# A nanobody against a chitin-binding type-3 domain protein

The target was a protein from the Terrabacteria group that contains a chitin-binding type-3 domain, and the sequence used may represent just one domain of it. The binding site lay in its loops, and the binder was a nanobody (VHH) of 124 residues.

Target sequence: MTRGKAKQLRAAIEAASASLDDQTASTVPELYPEWDPSKLYTAGDRVQYGGVLYKCLQAHTAQETWSPTASPSLWAQVLGETPSEWVQPDSTNPYMKGDKVIFNGQIYASVIDNNVWSPSAYPAGWEAVPC

Starting nanobody: EVQLVESGGGLVRAGGSLRLSCAASLRSSSLIIEPMGWFRQDPGKEREFVAAIEWDDGSTSYPDSVKGRFTISKDNARNAVYLQMNNLKPEDTAVYYCAVMVYDSSTYYHNNYWGQGTQVTVSS

Predicted structure:
Amino acid sequence: MTRGKAKQLRAAIEAASASLDDQTASTVPELYPEWDPSKLYTAGDRVQYGGVLYKCLQAHTAQETWSPTASPSLWAQVLGETPSEWVQPDSTNPYMKGDKVIFNGQIYASVIDNNVWSPSAYPAGWEAVPC
Amino acid sequence: EVQLVESGGGLVRAGGSLRLSCAASLRSSSLIIEPMGWFRQDPGKEREFVAAIEWDDGSTSYPDSVKGRFTISKDNARNAVYLQMNNLKPEDTAVYYCAVMVYDSSTYYHNNYWGQGTQVTVSS
């Protein structure tokens, strides 16, 4: 792949990923460009920083000292506000402590690592999260 | 620190019965079984939950596809679970895996362990 082709593909990925909702986008921060301390940003722009997805809150030109973690007035973390439905894991993709799922219309958080059990099969491994 | 030994699989005609067994070897007194149960899987497909039993209160769980036909039970002394499979259908054909969640009271960590699997084949 040529350097010019790689830039074209990156630009296309960035344009397409702009339409993802926050829930989906928060699961794939690697689709977004890394924060660039010299770039002009506008509200709604998404960047990754330290593996975490952020959304620009107000237009500004970035500076080295205005990183997303240092600048909560300029950047907000993109959070998955609605968990995904529970899906039966195998040995490679267990739920980890703090992971949230929807199961039978209720949100649960795993209270353990390595959790392959549903909230109905292993209620003690999950904590109901109030709406 | 935990090993699972499954047995009881085999070939049976539709309408027949099989009983699967799975025993957990716990290498430390700090290890506590929480749920234990059975899953099944065809090659190239996702694993499907079949049955679970909570070690504490004996509560059982089954999907609709096996409810009324399959029964899970436990033997606390042997750290074992059994799956009685009645009125077997060709669609019950799969590799059946035993699984257990184990809490280590000395480290406060939870781990899930899987057996090697046992083949169940139901012929029409």
């Amino acid at each position: 792949m040529t350097r010019g082709k790689a830039k074209q593909l990156r630009a296309a990925i960035e344009a397409a990923s702009a339409s993802l909702d926050d829930q989906t986008a928060s699961t794939v921060p690697e689709l977004y460009p890394e924060w660039d301390p010299s770039k002009l940003y506008t509200a709604g722009d998404r960047v990754q920083y330290g593996g975490v997805l952020y959304k620009c809150l107000q237009a500004h030109t970035a500076q080295e000292t205005w990183s997303p973690t240092a600048s909560p007035s300029l950047w907000a973390q993109v959070l998955g506000e609605t968990p995904s439905e529970w899906v039966q894991p195998d040995s490679t993709n267990p739920y980890m402590k703090g992971d949230k799922v929807i199961f039978n219309g209720q949100i649960y958080a795993s209270v353990i690592d390595n959790n392959v059990w549903s909230p109905s099969a292993y209620p003690a491994g999950w904590e109901a999260v109030p709406c | 620190e935990v090993q699972l030994v499954e047995s009881g699989g085999g070939l049976v005609r539709a309408g027949g019965s099989l009983r699967l067994s799975c025993a957990a070897s716990l290498r430390s007194s700090s290890l506590i079984i929480e749920p234990m149960g059975w899953f099944r899987q065809d090659p190239g497909k996702e694993r499907e939950f079949v049955a679970a039993i909570e070690w504490d209160d004996g509560s059982t769980s089954y999907p609709d596809s096996v409810k009324g036909r399959f029964t899970i039970s436990k033997d606390n002394a042997r750290n074992a679970v059994y799956l009685q499979m009645n009125n077997l259908k060709p669609e019950d054909t799969a590799v059946y895996y035993c699984a257990v969640m184990v809490y280590d009271s000395s480290t406060y960590y939870h781990n899930n362990y899987w057996g090697q699997g046992t083949q169940v084949t139901v012929s029409s």

Residues are numbered sequentially along each chain, not by an antibody numbering scheme. All structures and outcomes here were computed predictions, and none was tested by experiment.

At the start, the nanobody's CDR1 and CDR2 loops met the target's Trp117 and Tyr122, while CDR3 ran along the target's Ile112, Asn114, Val116 and Trp117. Framework residues also took part, reaching as far as the target's Gln88 and Ala121. Each variant was made from the best design so far, called the reference, and compared with it. Replacements always refer to the binder.

## Around the target's Trp117

Introduced into this binder, G37D was a predicted setback for binding. Gly37, in CDR1, had only grazed the target's Trp117, and with aspartate there the binder could not be placed reliably. A carboxylate is costly to shield from water, and there may have been little room for any side chain beside the tryptophan ring.

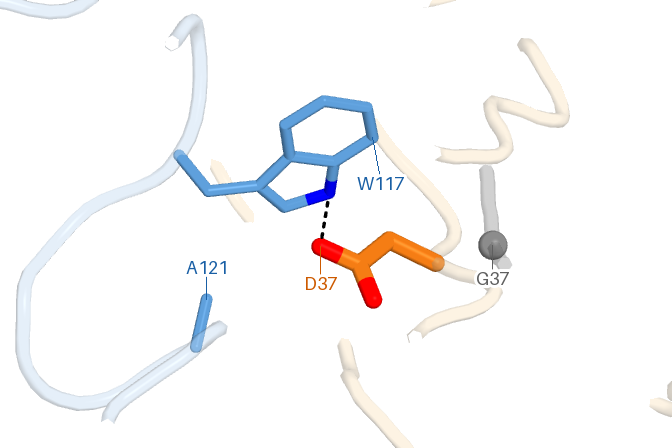
G37D beside the target's Trp117 and Ala121, with the old side chain gray, the new one orange and target residues blue, as in all the close-ups. In every panel, a dashed line is a polar contact in that particular model; only those that persist from model to model count as bonds in the text.

For M101Q, the computed verdict was that it stabilized binding. In CDR3, Met101 had rested against the target's Ile112, Trp117 and Tyr122. Glutamine kept the contacts with Ile112 and Trp117 and added hydrogen bonds to Trp117 and to the backbone of the target's Asp113 and Asn114. Its amide can both donate and accept hydrogen bonds, which probably outweighed losing the Tyr122 contact and the bond from the binder's Asn112 to Trp117. This variant became the reference.

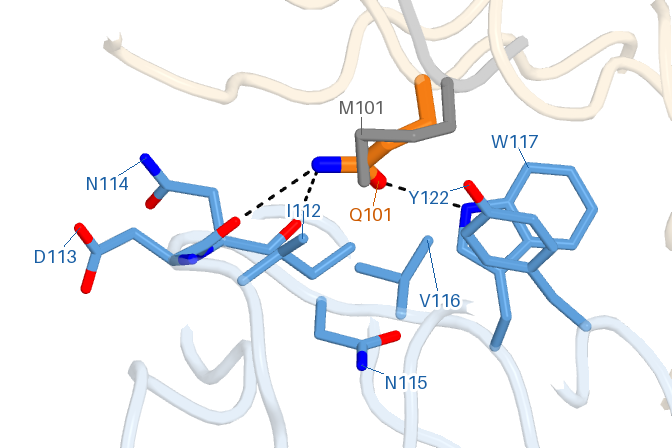
M101Q with the target's stretch from Ile112 to Trp117, and Tyr122.

The complex with the binder bearing P35S was predicted to be far looser than with the reference. Pro35, in CDR1, had lain against the target's Trp117 and Tyr122, whereas the serine variant had no dependable binding mode. Proline's nonpolar ring suits aromatic neighbors, and a small polar side chain probably offered them too little surface.

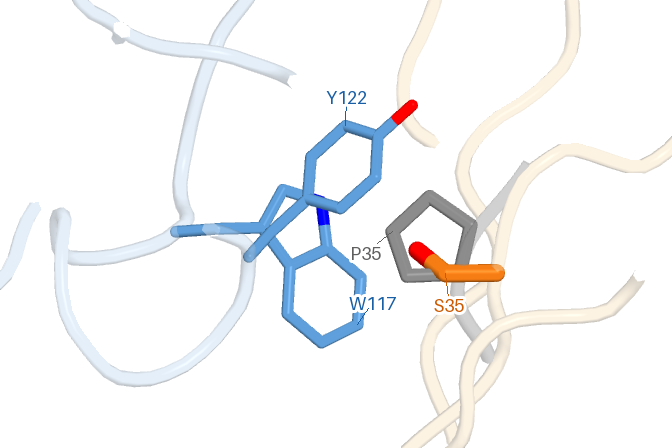
P35S, laid onto the earlier design's pose, with the target's Trp117 and Tyr122.

Q101L/H110M seemed, in the prediction, to hurt binding. The binder's Leu101 touched the target's Ile112, Trp117 and Tyr122, much as methionine had, but lacked glutamine's hydrogen bonds. Met110, also in CDR3, kept histidine's contact with Ile112 but lost the backbone hydrogen bond to the target's Asn114.

Elsewhere, the binder's Glu34 and Asn112 regained bonds to the target's Tyr122 and Trp117, respectively, while its Ser61 lost one to the backbone of the target's Ser120. Weaker polar anchoring of CDR3 was a plausible cause, though neither replacement could be blamed alone.

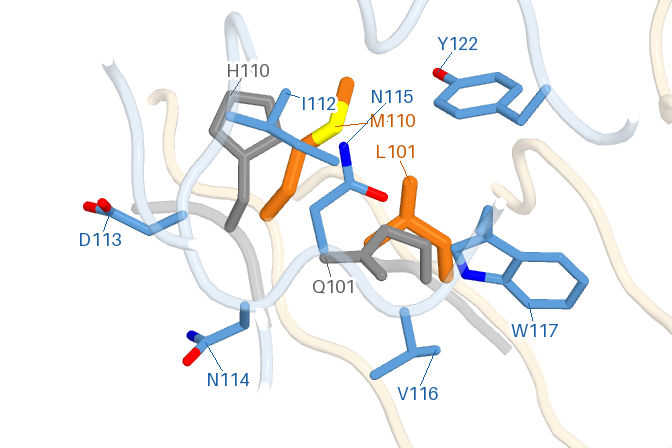
Q101L/H110M with the target's Ile112 through Trp117, and Tyr122.

As I read the prediction, Q101R was a loss for binding. The binder's Gln101 had fitted against the target's Ile112 and Trp117 while bonding to the nearby backbone, but with arginine the model was unsure where the binder sat. Arginine is longer, charged and only a hydrogen-bond donor, so being polar was apparently not enough.

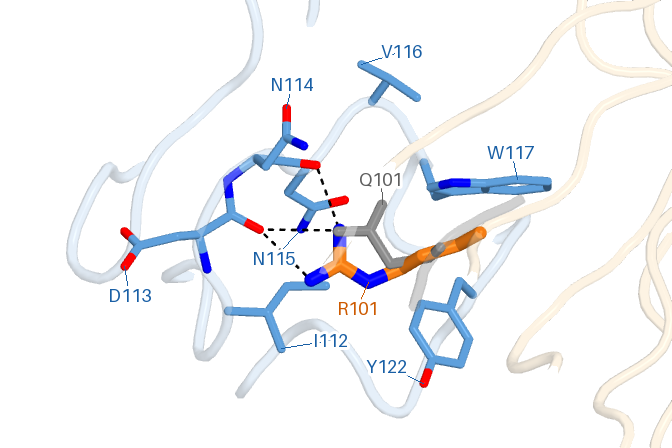
Q101R near the target's Ile112, Asp113, Asn114, Trp117 and Tyr122.

With G37P on the binder, predicted binding fell far below that of the reference. Glycine's faint contact with the target's Trp117 gave way to an uncertain placement of the whole nanobody. So small a contact could hardly explain the drop. Proline restricts the backbone and removes its amide hydrogen, so local shape may have mattered here, along with the crowding suspected for aspartate.

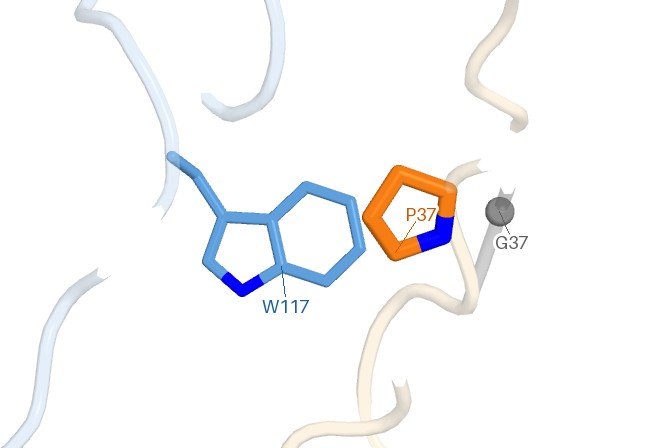
G37P, laid onto the earlier design's pose, next to the target's Trp117.

## CDR3 and CDR1, from the target's Ile112 to Tyr122

Brought into the binder together, Q101A/Y109R set predicted binding back. In CDR3, Tyr109 had hydrogen-bonded to the target's Asn114, and Gln101 to the target's backbone and Trp117. The variant yielded no trustworthy arrangement. Alanine is too short to reproduce glutamine's contacts and has no polar group, but the arginine may also have contributed.

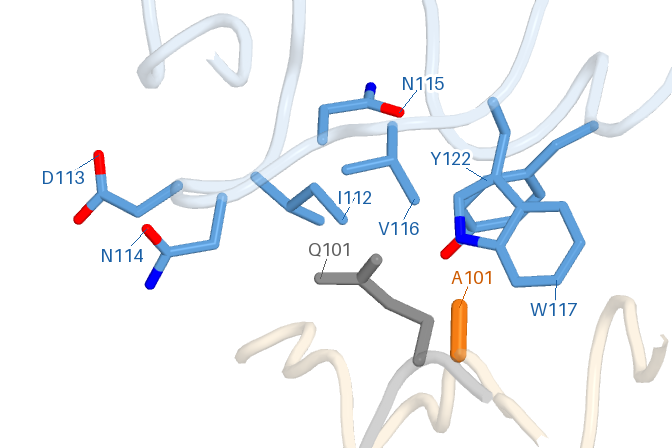
Q101A with the target's Ile112 through Trp117, and Tyr122.

The computed verdict on E34F/N112W was that it strongly destabilized binding. Glu34, in CDR1, had touched the target's Tyr122. Asn112, in CDR3, had touched the target's Val116 and bonded to the backbone of its Asn114. With both positions aromatic, the binder could not be positioned with confidence. One or both rings may have been too bulky.

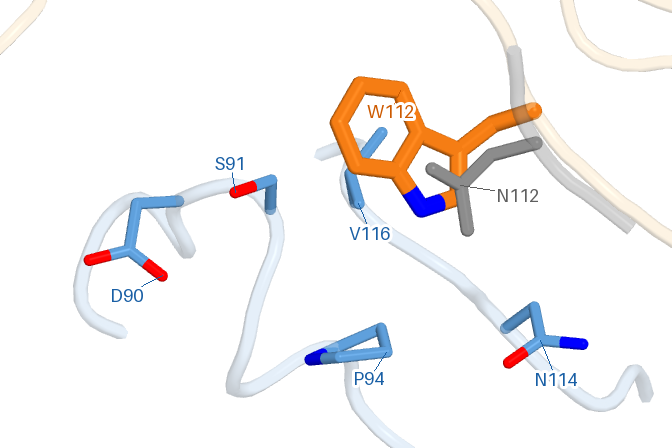
N112W among the target's Asp90, Ser91, Pro94, Asn114 and Val116.

The binder carrying Q101L/N112R was expected to form a much looser complex than the reference did. Both original amides had bonded to the backbone around the target's Asn114, and no reliable binding mode emerged without them. Leucine's side chain could not make such bonds, and arginine may have been too long or too charged for the space beside the target's Val116. Their separate effects were unknown.

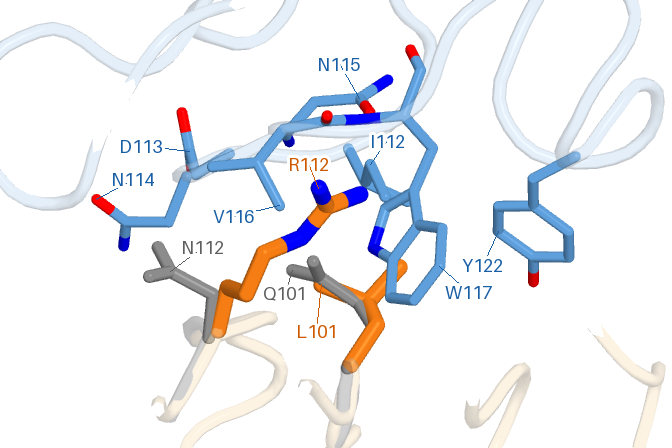
Q101L/N112R, laid onto the earlier design's pose, with the target's Ile112 through Trp117, and Tyr122.

P35F/G37P appeared to hurt predicted binding severely. The binder's Pro35 had met both Trp117 and Tyr122 of the target, and its Gly37 had brushed Trp117, but the variant's placement was unresolved. G37P alone had already caused a large drop, so this pair said little about phenylalanine at position 35.

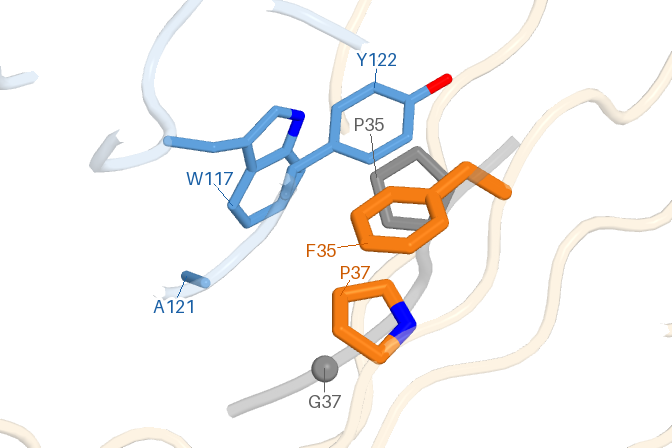
P35F/G37P near the target's Trp117, Ala121 and Tyr122.

By my reading, E34I/Y109I was a predicted loss for binding. In the reference, the binder's Glu34 lay against the target's Tyr122 and its Tyr109 bonded to the target's Asn114. The isoleucine variant gave no dependable structure for the complex. Isoleucine cannot replace tyrosine's hydroxyl, and its branching near the backbone can constrain a loop, but the contacts did not identify a cause.

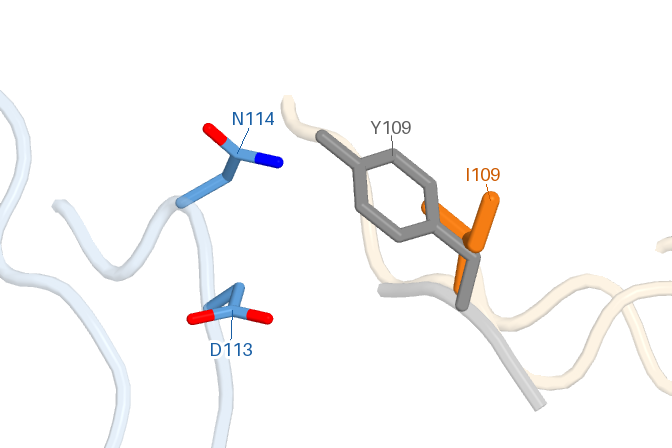
Y109I beside the target's Asp113 and Asn114.

## Beside the target's Asn114 and Val116

With N111D on the binder, predicted binding stayed about level with the reference. Asn111, in CDR3, had hydrogen-bonded to the target's Asn114, whereas aspartate made only slight contact with it. That bond therefore seemed to contribute little, perhaps because water could satisfy the same groups. The reference kept its asparagine.

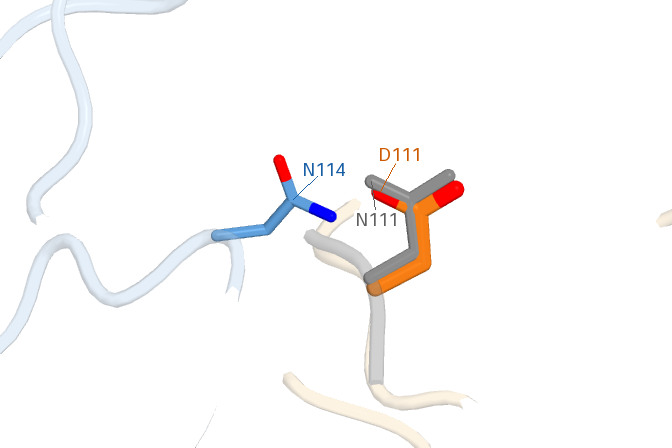
N111D next to the target's Asn114.

Introduced into the binder, Y109S/N112V was a large predicted improvement for binding. Ser109 gave up tyrosine's hydrogen bond to the target's Asn114 and made no lasting contact with the target. The binder's Val112 lost asparagine's bond to the target backbone but nestled against the target's Asn114 and Val116. The bond between the binder's Ser61 and the backbone of the target's Ser120 also disappeared.

Predicted binding thus rose even as hydrogen bonds were lost. A compact nonpolar side chain may have suited the surface at Val116, which would fit the earlier results for variants containing tryptophan or arginine there. Removing the bulky tyrosine may also have helped, and the credit could not be divided. Both replacements entered the reference.

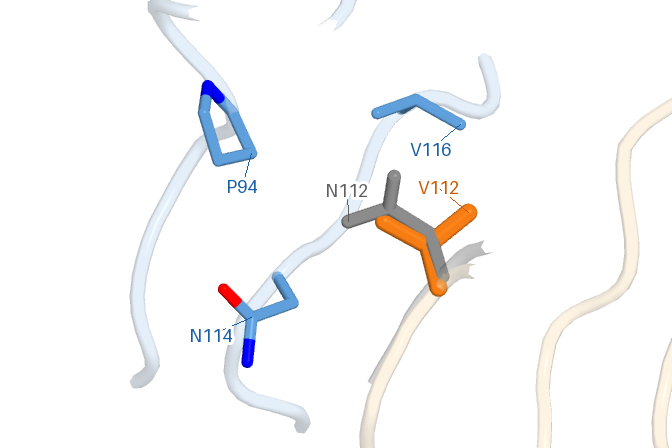
N112V with the target's Pro94, Asn114 and Val116.

## The face formed by the target's Trp117, Ala121 and Tyr122

For P35I, the computed verdict was neutral for binding. Isoleucine lay against the target's Trp117 and Tyr122, just as proline had. Set beside the serine result, this suggested that the binder needed a moderately sized nonpolar side chain here more than it needed proline's ring. Pro35 was retained.

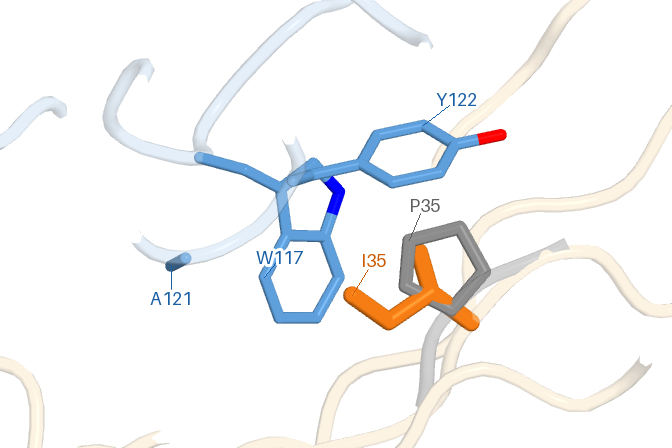
P35I with the target's Trp117, Ala121 and Tyr122.

The complex with the binder bearing E34T/S61A was predicted to be about as tight as with the reference. Thr34 only skimmed the target's Tyr122, which glutamate had contacted more fully. In CDR2, Ala61 touched the target's Ala121 as serine had. Neither the glutamate's charge nor the serine's hydroxyl seemed essential, although opposing effects could have canceled. The pair was not carried forward.

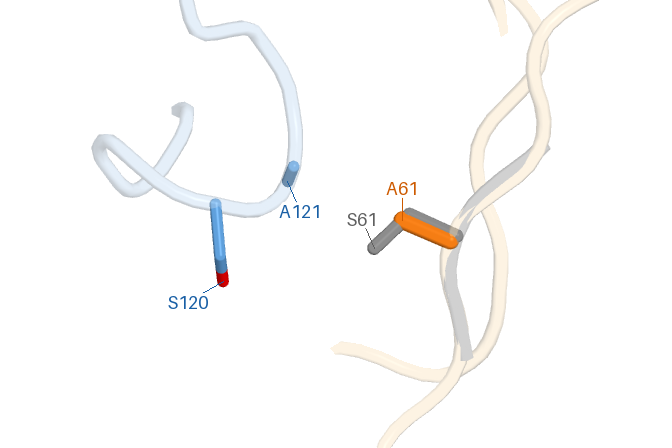
S61A near the target's Ser120 and Ala121.

E34L/E54V seemed to help binding in the prediction. Glu34 in CDR1 and Glu54 in CDR2 had both rested against the target's Tyr122, and leucine and valine did the same. The partner was unchanged, so the likely difference was chemical: nonpolar side chains could cover the aromatic ring without the cost of drawing carboxylates out of water. Either or both might have supplied the gain, and the pair joined the reference.

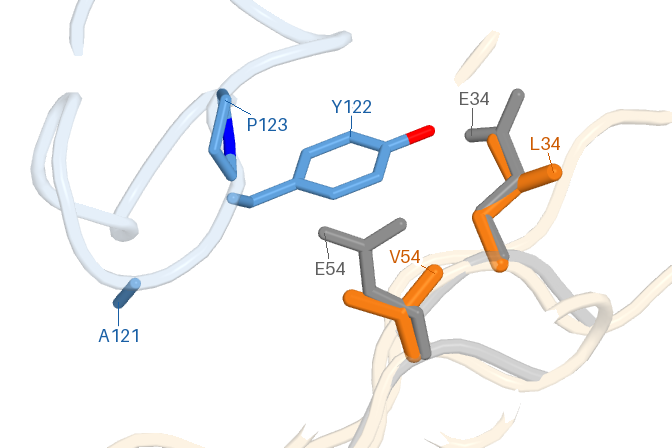
E34L/E54V around the target's Ala121, Tyr122 and Pro123.

As I see it, A52G/V100T made no real difference to predicted binding. In CDR2, glycine lost alanine's contact with the target's Trp117, while in CDR3, threonine grazed that ring as lightly as valine had. The binder's Ala99 also lost contact with Trp117, but its framework Phe49 gained it, which may have compensated. The reference was unchanged.

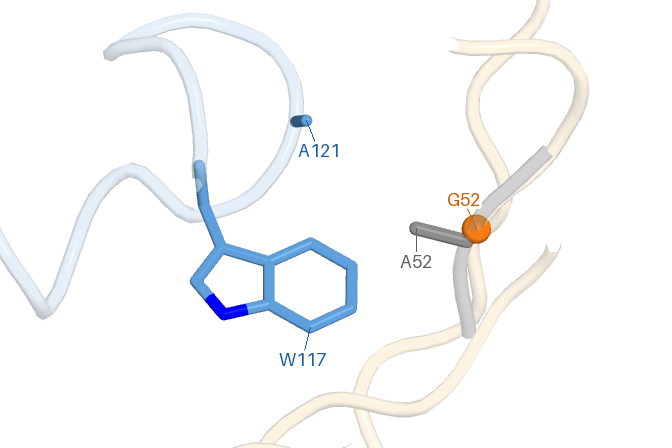
A52G beside the target's Trp117 and Ala121.

With P35R on the binder, predicted binding dropped far below that of the reference. Arginine preserved proline's contacts with the target's Trp117 and Tyr122 and even added a hydrogen bond to the backbone of the target's Ala121. The binder's Phe49 also reached Trp117.

However, the binder's Val54, Ser61 and Ala99 lost their contacts with the target's Tyr122, Ala121 and Trp117, respectively. The long, charged side chain probably disturbed the surrounding fit, at a cost the new bond could not repay. Proline stayed.

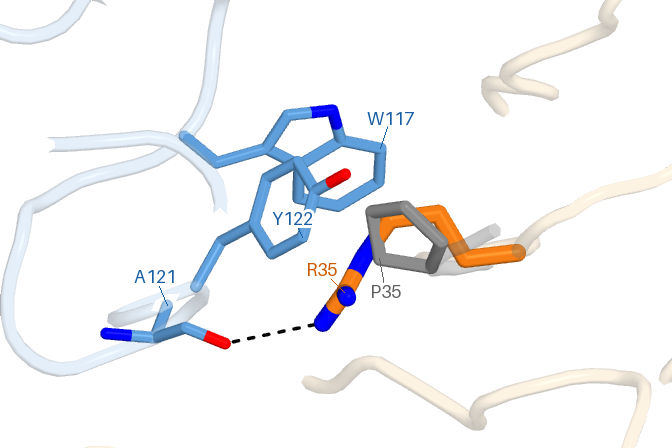
P35R with the target's Trp117, Ala121 and Tyr122.

## The whole interface

The best design overall combined E34L/E54V/M101Q/Y109S/N112V. It was predicted to bind far better than the starting nanobody, and its interface was modelled with confidence.

Final nanobody: EVQLVESGGGLVRAGGSLRLSCAASLRSSSLIILPMGWFRQDPGKEREFVAAIVWDDGSTSYPDSVKGRFTISKDNARNAVYLQMNNLKPEDTAVYYCAVQVYDSSTYSHNVYWGQGTQVTVSS

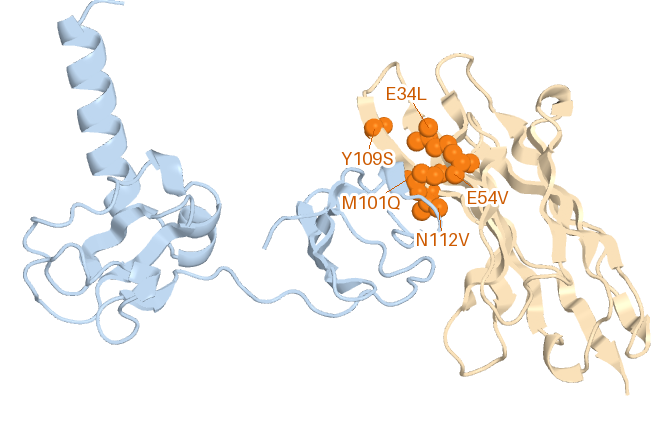
The whole final complex, with the target pale blue, the binder pale orange and the side chains that differ from the start shown as orange spheres.

The predictions favored nonpolar cover for the target's Trp117 and Tyr122. On the binder, that meant proline or isoleucine at position 35, with Leu34 and Val54 together against the tyrosine and glycine kept at 37. The framework extended the interface, though it was never varied: Phe39, Arg47, Phe49 and Trp114 of the binder between them touched the target's Gln88, Asp90, Ser91, Val116, Trp117 and Ala121.

In CDR3, the predictions favored glutamine at position 101, whose amide reached Trp117 and the backbone of the target's Asp113 and Asn114. They also favored a compact Val112 against the target's Val116, paired with a small Ser109. The binder's His110 remained against the target's Ile112, while the hydrogen bond from its Asn111 appeared dispensable.

The predictions disfavored serine or arginine at binder position 35, aspartate or proline at 37, and arginine at 101. Combinations that removed Gln101 or put a large side chain at 112 also fared poorly. Overall, they favored a binder with modest nonpolar side chains over this target's rings and a neutral amide placed where its backbone offered hydrogen-bond partners.